Redesigning a minibinder against a Bet v I-type protein from Stephania

Target, Bet v I/Major latex protein domain-containing protein from Stephania (the sequence may be one domain of it): MAQLSRQHVLDVENQIKCPANKLFDFIKNNFTMLPQIFPSVLKGEVLEGDGNSLGSVNRWEYVLGVRRAENGANPDEILVVKEKLVEIDEKNMSFTREGIEGDVMKNYKRFDLKAIVIPKGTDDESILKMSIIFEKFNENDPHPYPYLHFFERMATMFGSHLNKPVITQ

Starting minibinder, 81 residues: GTVIRYRLPPEEIPPGATEEAEEVRERLRSALRGARIPARVSVRVGDDEIEIEVETDGLEGFDRFFDRAERRLEAIARRRR

In silico complex, binder last:
């Protein structure tokens, strides 16, 4: 009998008005721009690699910005995470960033973000799926909903950033 | 809109899990309707996973209902005969 990982997955899908390859290429190559384009990420630092290639390690300072601190987190609290880019699949337009250190690892044994971009019927639309793959320390500990909301807002921001209409005046 | 899914891989699906999961689905759907959050709720009990899925126009305000549903699904998945 094979031993199976007891991982749980909580994910959210958002429709983005952007071609799939453009969306994926932007996120993959410009993830280090988060402090410049996503207000909830306050600072970023590349610790290893270039920040966007396999094996890169990044450190982030961020706020969760949730309405309630249902898992005990204060929405204005500055949190820190160190994460590693452990998987890139360019053909299927996915990548995985593994939490290795920081505040999130105080609440979870495992906390990975997997993003996948899925073409939607037309050339100008995509689905961005943000999946949290996690393991709790105790079965009764809260699920990572503040992070689900955080990643949903991040997905929306990528869409807005890439679809900025030149609407001036 | 937005589709939210929670999946968990029980080691073994207990007897009655499908009926209990359907009750979770119905309670979640009813709670969301009572809160006037338009949503489509489905649940699936397979050989190697239990999944609940919500399609909705937004995440605001729904997460506490979904958390309750997920904890019930976890309880189903942990129970043994």
């Amino acid at each position: 009998m094979a031993q199976l990982s007891r991982q749980h997955v909580l994910d959210v899908e958002n429709q983005i008005k952007c071609p799939a390859n453009k969306l994926f290429d932007f996120i993959k190559n410009n993830f280090t721009m988060l402090p410049q384009i996503f207000p909830s990420v306050l600072k970023g630092e590349v610790l290893e690699g270039d920040g966007n290639s396999l094996g890169s390690v990044n450190r982030w300072e961020y706020v969760l910005g949730v309405r309630r601190a249902e898992n005990g987190a204060n929405p204005d609290e500055i949190l820190v995470v160190k994460e590693k880019l452990v998987e890139i699949d360019e053909k299927n337009m996915s990548f995985t960033r593994e939490g290795i250190e920081g505040d999130v690892m105080k609440n979870y044994k495992r906390f990975d973000l997997k993003a996948i971009v899925i073409p939607k019927g037309t050339d100008d639309e995509s689905i961005l799926k943000m999946s949290i793959i996690f393991e709790k320390f105790n079965e009764n500990d809260p699920h990572p909903y503040p992070y689900l909301h955080f990643f949903e807002r991040m997905a929306t921001m990528f869409g807005s950033h890439l679809n900025k209409p030149v609407i001036t005046q | 809109g937005t589709v939210i899914r929670y999946r968990l891989p029980p080691e073994e699906i207990p007897p009655g899990a499908t009926e209990e999961a359907e009750e979770v689905r119905e309670r979640l759907r009813s709670a969301l309707r009572g809160a006037r959050i338009p949503a489509r709720v489905s649940v699936r009990v397979g050989d190697d996973e239990i999944e609940i899925e919500v399609e909705t126009d937004g995440l605001e305000g729904f997460d506490r209902f979904f958390d309750r549903a997920e904890r019930r699904l976890e309880a189903i998945a942990r129970r043994r005969r």

The target belongs to a family named after the major birch pollen allergen. The minibinder approached it with two elements: its first strand, which ran beside the target strand containing Val9, Asp11 and Glu13, and its second helix, which lay near target residues His143, Tyr145 and His149. Everything here was computed, not measured: a model generated the interfaces, and the effects on binding were predicted by scoring them.

In the starting design, backbone hydrogen bonds joined binder residues Val3, Arg5 and Arg7 to target residues Glu13, Asp11 and Val9. On the helix, binder residues Asp63, Phe66, Asp67, Glu70 and Glu74 faced a patch rich in histidine and tyrosine. Near the helix end, binder Arg78 paired with target Glu139. This design was the first parent sequence.

The first variant carried p.Asp63Lys, on the second helix. Asp63 packed against target Tyr145 and hydrogen-bonded to target His149, although it also sat near the like-charged Glu70 of the target. The variant was predicted to bind worse, and the parent sequence was kept. The model gave no dependable placement for Lys63, so its contacts could not be read. A likely reason is that lysine, with the opposite charge, could not stand in for aspartate beside His149.

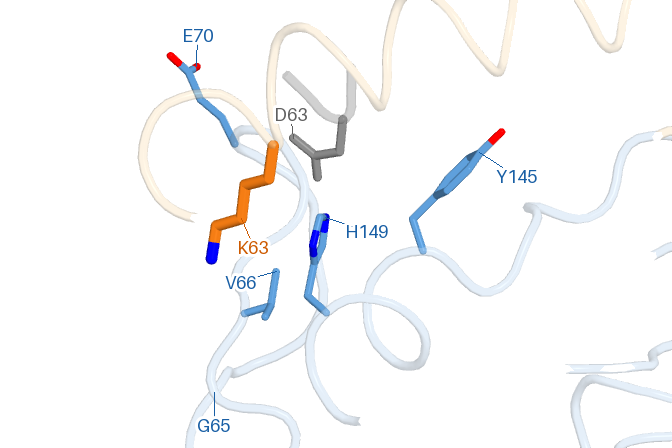
p.Asp63Lys, with the old side chain in gray, the new one in orange and target residues, including Tyr145, His149 and Glu70, in blue. Each close-up shows one of several predicted models, with close polar atoms joined by dashes; only those that persist from model to model count as bonds in the text.

Next came p.Val3Tyr + p.Arg78Ser. Val3, on the first strand, shared a backbone hydrogen bond with target Glu13; Arg78, late in the second helix, packed against target Glu139 and formed a salt bridge with it. The modelled interaction became far weaker, and neither substitution was carried forward. Neither new residue could be placed reliably. The bulk of tyrosine on the strand and the loss of charge at position 78 are both possible causes, and this pair could not separate them.

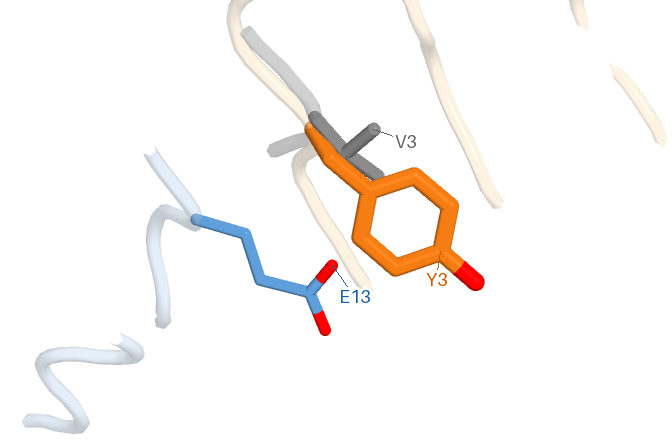
p.Val3Tyr laid onto the pose of the earlier design, with target Glu13.

Position 3 was changed again in p.Val3Ala + p.Arg71Met. Val3 had the same backbone bond to target Glu13. Arg71, on the second helix, hydrogen-bonded to the backbone of target Asp141 but lay near the like-charged Lys136. This variant was predicted to bind worse, so the parent sequence stood. The new side chains again lacked a trustworthy position. Methionine cannot offer arginine's charge, and alanine is smaller than valine; either loss may have mattered.

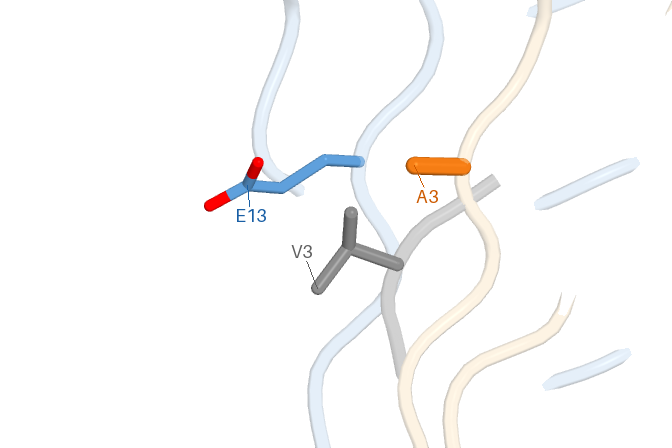
p.Val3Ala, with target Glu13.

The variant p.Ala75Val altered a residue of the second helix that had no steady contact with the target. The substitution added a little hydrophobic bulk and no charge. The modelled interaction got weaker, and alanine was retained. With no contact in the parent sequence and no reliable pose for Val75, the interface offered no explanation.

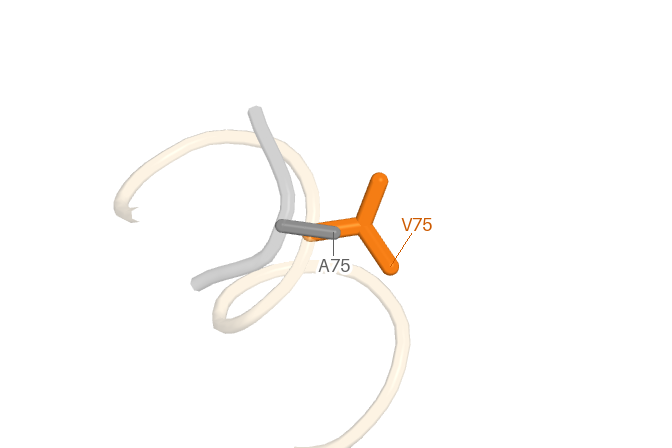
p.Ala75Val laid onto the pose of the earlier design, where no target residue lies close enough to be drawn.

In p.Arg5Ser + p.Phe62Leu, the first substitution fell in the middle of the binding strand. Arg5 formed salt bridges with target Asp11 and Glu13 and a backbone hydrogen bond with Asp11, while sitting near the like-charged Lys129. Phe62, on the second helix, had no steady target contact. The variant was predicted to bind better, and both substitutions entered the parent sequence. Ser5 kept the backbone bond and added a hydrogen bond to Asp11; Leu62 still made no steady contact. Relief from the positive charge of Lys129 may have helped, but the share of each substitution is unknown.

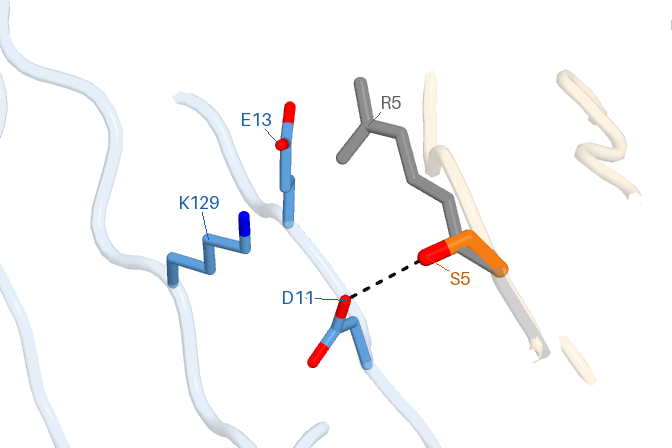
p.Arg5Ser, with target Asp11, Glu13 and Lys129.

The next variant, p.Glu53Arg, reversed a charge on the binder's third strand. Glu53 made no steady contact, but the acidic Glu13 of the target was within reach of a longer side chain. The modelled interaction got stronger, and Arg53 was carried forward. It formed a salt bridge with Glu13, the residue that had lost its charged partner when Arg5 became serine. Opposite charges probably account for the gain, even though binder Leu59 no longer packed against target Leu148.

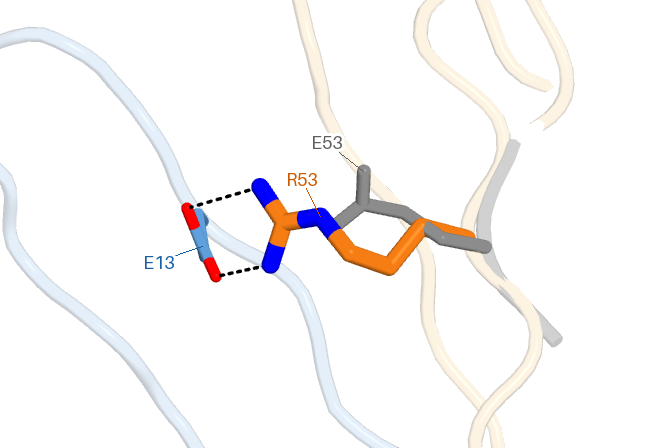
p.Glu53Arg, with target Glu13.

Two sites at the ends of the first strand changed together in p.Thr2Ile + p.Pro9Ile. Thr2 lightly touched target Val12, Glu13, Asn14 and Glu152, and Pro9, in the loop after the strand, made slight contact with target Arg6 and Gln7. This variant was predicted to bind better, and both isoleucines joined the parent sequence. Ile9 now packed against Gln7, whereas Ile2 made the same light contacts as threonine. Binder Ile4 lost its packing on target Leu148. The larger side chain at position 9 may have contributed, but the pair was not split.

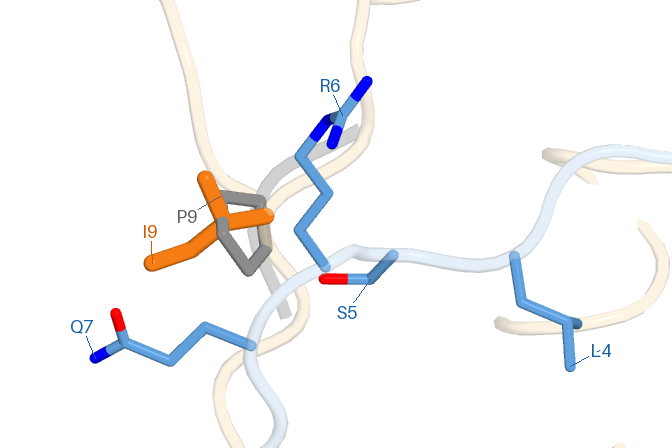
p.Pro9Ile, with target Leu4, Ser5, Arg6 and Gln7.

That left Ile4, on the first strand, in only light contact with target Asp11 and Leu148. The variant p.Ile4Lys put a long, positively charged chain there. It was predicted to bind better, and Lys4 was kept. Lys4 packed against Leu148, as did binder Leu59, while packing by Asp63 on His149 and by Phe66 on Leu10 was lost, along with the hydrogen bond from Arg71 to the backbone of Asp141. A plausible reason is that the greasy length of lysine covered the leucine while its charge suited a site near acidic Asp11.

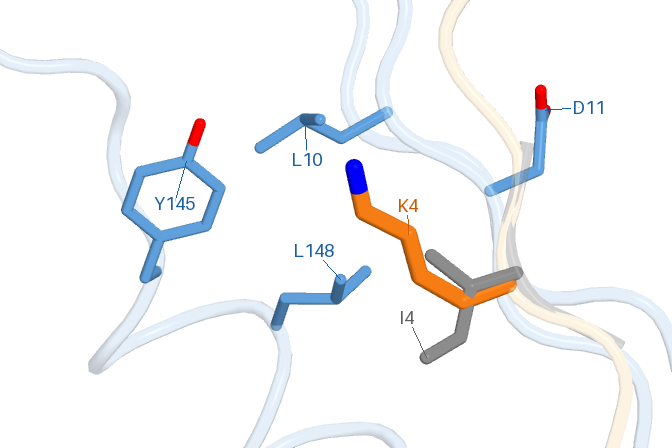
p.Ile4Lys, with target Leu10, Asp11, Tyr145 and Leu148.

The variant p.Phe66Ile replaced an aromatic residue on the second helix that packed against target Tyr145. The modelled interaction became far weaker, and phenylalanine stayed. Ile66 only grazed Tyr145, the packing of Leu59 on Leu148 disappeared, and so did a hydrogen bond from the backbone of Asp67 to Tyr145. Yet binder Ile2, Lys4 and Asp63 gained packing elsewhere. Less aromatic surface against Tyr145 may be part of the answer, but the contacts do not fully explain so large a drop.

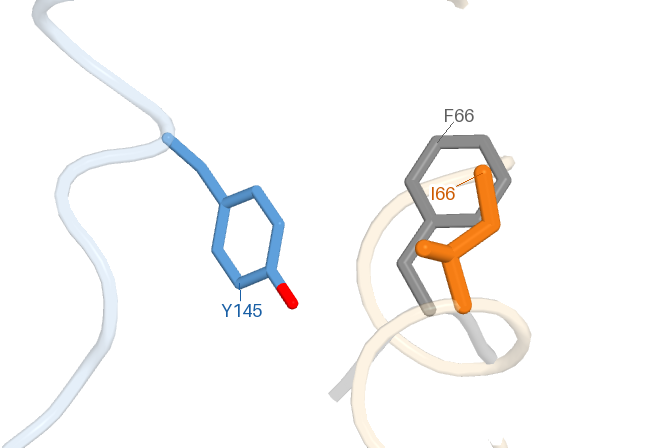
p.Phe66Ile, with target Tyr145.

A gentler change followed in p.Glu60Asp, in the loop before the second helix. In the parent sequence Glu60 had no steady target contact, and the substitution shortened the side chain without altering its charge. Predicted binding was about the same, and glutamate was retained. Asp60 made only a glancing contact with target His149. Little change is what one would expect when a residue outside the steady contacts keeps its charge.

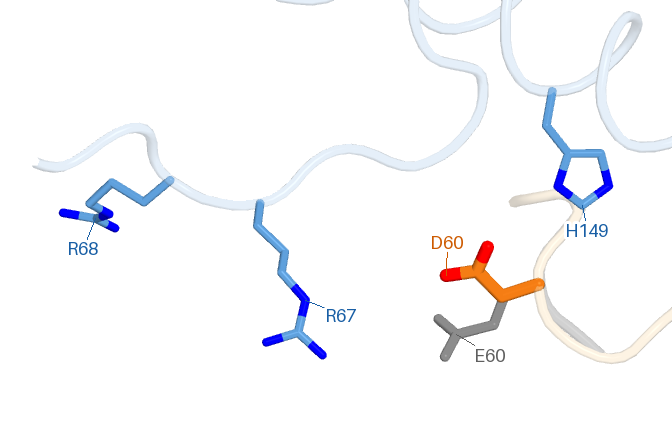
p.Glu60Asp, with target Arg67, Arg68 and His149.

The variant p.Arg7Lys + p.Glu70His touched both binding elements. Arg7, on the strand, had a backbone hydrogen bond with target Val9, packed against it and formed a salt bridge with Asp11, though it lay near like-charged Lys129. Glu70, on the helix, packed against target His143 and Tyr145 and hydrogen-bonded to both. The variant was predicted to bind far worse, and the parent sequence was unchanged. Lys7 kept its contacts with Val9 but lost the salt bridge; His70 kept its packing and the bond to Tyr145 but lost the one to His143. Loss of these polar contacts probably contributed, though the two sites cannot be told apart.

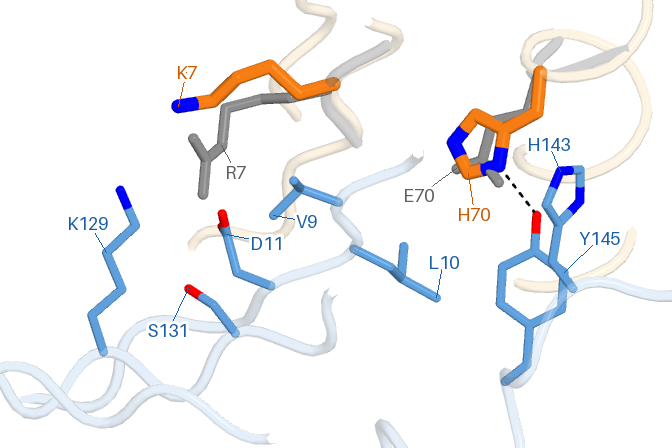
p.Arg7Lys + p.Glu70His, with target Val9, Asp11, Lys129, His143 and Tyr145 among the residues drawn.

Position 4 returned in p.Lys4Asp + p.Glu11Gln. Lys4 packed against target Leu148, while Glu11, in the loop beyond the strand, only brushed target Leu4. The modelled interaction was far weaker, and neither substitution was adopted. The binder took up a different pose, in which Asp4 packed against Leu10 and Tyr145 and hydrogen-bonded to His143 and Tyr145, and Gln11 packed against Gln3. Reversing the charge at position 4 may have disfavoured the old arrangement, but with two substitutions and a shifted pose this remains tentative.

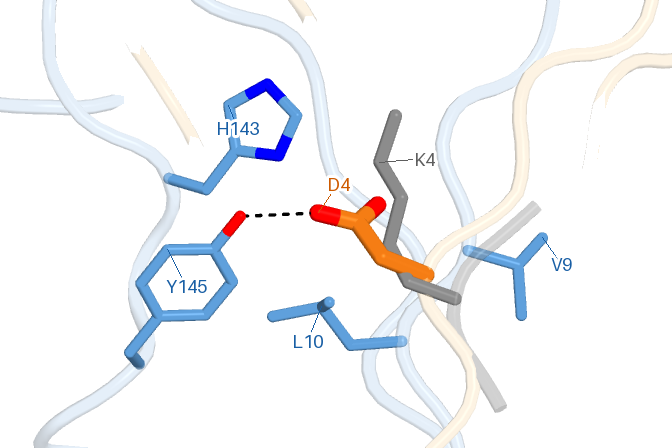
p.Lys4Asp, with the old binder laid onto the new pose and target Val9, Leu10, His143 and Tyr145.

The pair p.Phe66Thr + p.Glu74Lys changed two helix residues. Phe66 packed against target Tyr145. Glu74 packed against target His8, formed a salt bridge with Lys136 and hydrogen-bonded to His143. Predicted binding was about the same, so the parent sequence remained. Thr66 barely met Tyr145, much as isoleucine had. Lys74 kept its contacts with His8 and His143 and exchanged the salt bridge to Lys136 for one to Glu139. That exchange of charge partners may have helped balance the losses, but it does not show that either substitution would be neutral alone.

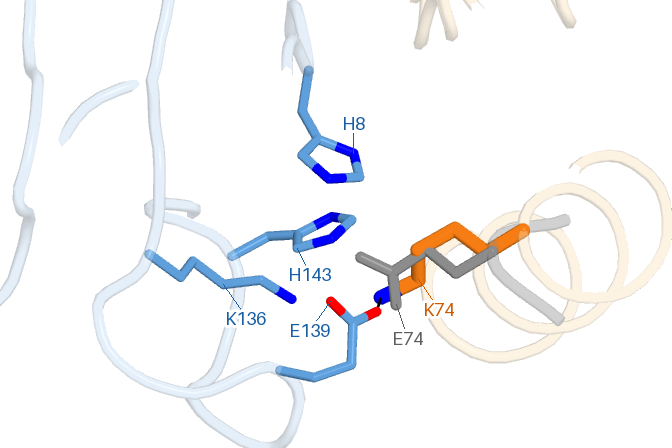
p.Glu74Lys, with target His8, Lys136, Glu139 and His143.

In p.Ile2Phe + p.Glu60Asp, Ile2 at the start of the strand lightly touched target Val12, Glu13, Asn14 and Glu152, and Glu60 had no steady contact. This variant was predicted to bind far worse, and it was set aside. Phe2 packed against Asn14 and Glu152, while binder Phe66 lost its packing on Tyr145. Since p.Glu60Asp alone had made little difference, the phenylalanine was the likelier cause; a large aromatic ring may suit these polar neighbours poorly.

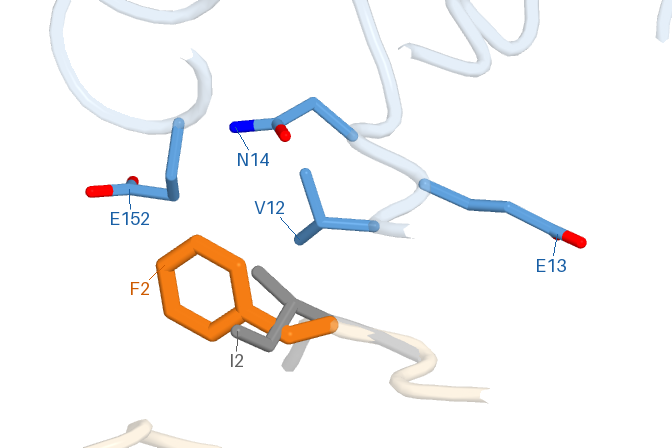
p.Ile2Phe, with target Val12, Glu13, Asn14 and Glu152.

The variant p.Arg78Ala tested the late helix position by itself. Arg78 packed against target Glu139 and formed a salt bridge with it. Predicted binding was about the same, and arginine was kept. Ala78 had no steady contact, so the salt bridge was lost at little predicted cost. This pairing probably contributed little in the model.

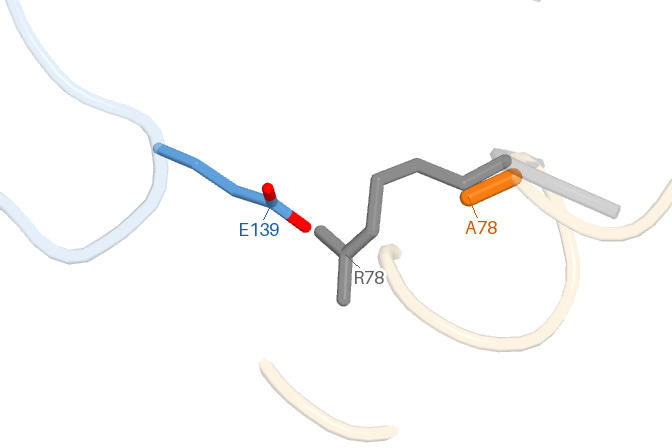
p.Arg78Ala, with target Glu139.

On the first helix, p.Gly34Arg introduced a large positive side chain where glycine had no steady contact with the target. The modelled interaction was essentially unchanged, and glycine remained. Arg34 also failed to make a steady contact, which fits the flat result.

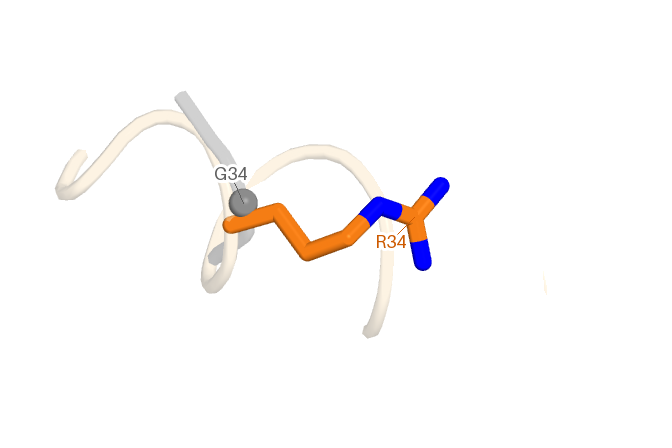
p.Gly34Arg, where no target residue lies close enough to be drawn.

The variant p.Leu8Phe + p.Leu59Arg altered two hydrophobic residues. Leu8, late in the strand, packed against target His8. Leu59, in the loop before the second helix, packed against target Leu148, His149 and Glu152. The variant was predicted to bind far worse, and both leucines were retained. Phe8 still packed against His8, but Arg59 had no steady contact. Replacing a hydrophobic side chain with a charged one beside Leu148 is a likely cause, although a contribution from Phe8 cannot be excluded.

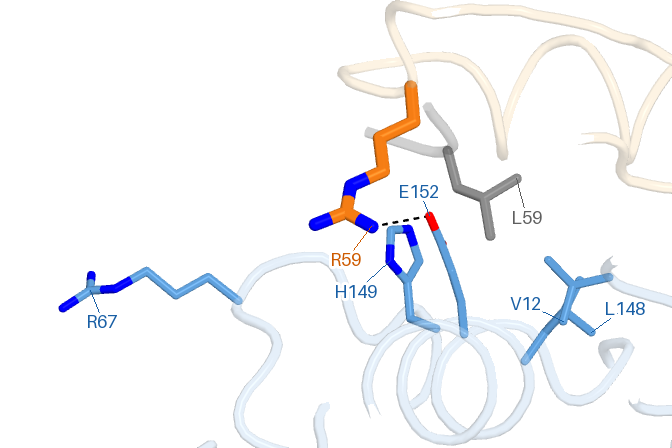
p.Leu59Arg, with target Val12, Arg67, Leu148, His149 and Glu152.

In p.Glu11Ile, an acidic loop residue that only brushed target Leu4 became hydrophobic. The modelled interaction got weaker, and Glu11 stayed. Ile11 lightly touched Leu4, Ser5 and Arg6, and binder Ile2 gained packing on Glu152. These small gains do not explain the poorer prediction.

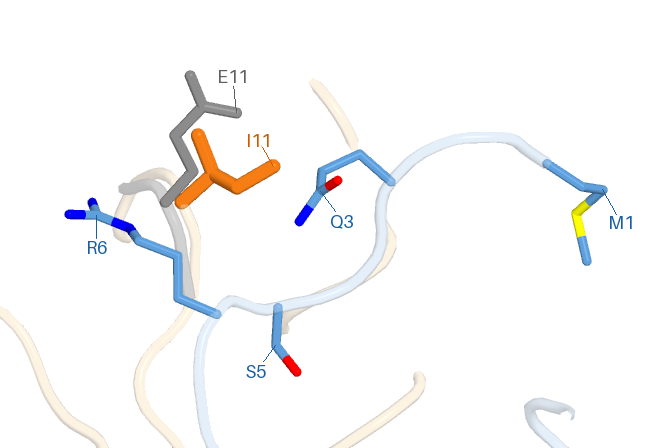
p.Glu11Ile, with target Met1, Gln3, Ser5 and Arg6.

The best design overall was therefore the parent sequence established by p.Ile4Lys. It differed from the starting design by p.Thr2Ile + p.Ile4Lys + p.Arg5Ser + p.Pro9Ile + p.Glu53Arg + p.Phe62Leu, and was predicted to bind far better than that design.

Final design: GIVKSYRLIPEEIPPGATEEAEEVRERLRSALRGARIPARVSVRVGDDEIEIRVETDGLEGLDRFFDRAERRLEAIARRRR

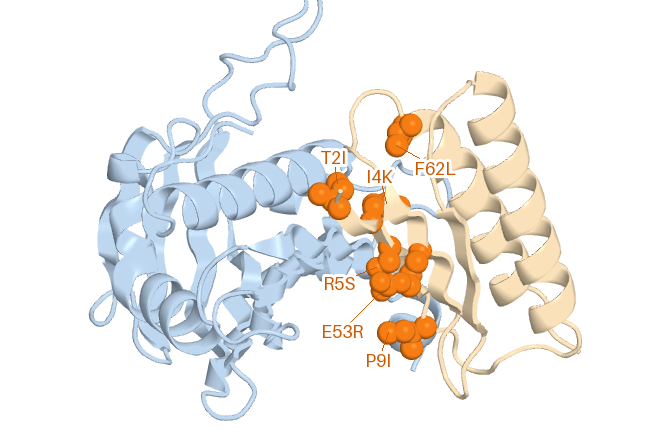
The whole final complex, with the target in pale blue, the binder in pale orange and the side chains that differ from the start as orange spheres.

What this target wants, as far as the predictions show, is a first strand that holds its backbone pairing while its side chains match a mixed surface. They favor valine at position 3, since tyrosine and alanine both appeared in weaker variants, though always with a second substitution. Lysine is favored at position 4, beside Leu148 and Asp11; aspartate fared badly there, but in a pair. Serine at 5 and isoleucine at 2 and 9 came in with gains that were never separated, and phenylalanine at 2 looks unwise. Arginine at 7 is the cautious choice for Asp11, and arginine at 53 has clearer support, because it was tested alone and met Glu13.

On the helix side, the predictions favor a hydrophobic residue at 59, facing Leu148, and an acidic one at 63, near His149. Glutamate at 70 suits His143 and Tyr145, although its replacement was tested only in a pair. Phenylalanine at 66 is the safer choice against Tyr145: isoleucine alone did much worse, yet threonine alongside lysine at 74 held level, so the need for an aromatic ring is unsettled. Positions 34, 60 and 78 tolerated the single changes tried. Contact alone is a poor guide: alanine at 75 and glutamate at 11 touched the target little or not at all, yet replacing either with a bulkier hydrophobic residue weakened the prediction. The predictions advise against placing charge where Leu59 packs, reversing the charge of Asp63, or adding bulk simply to gain contacts.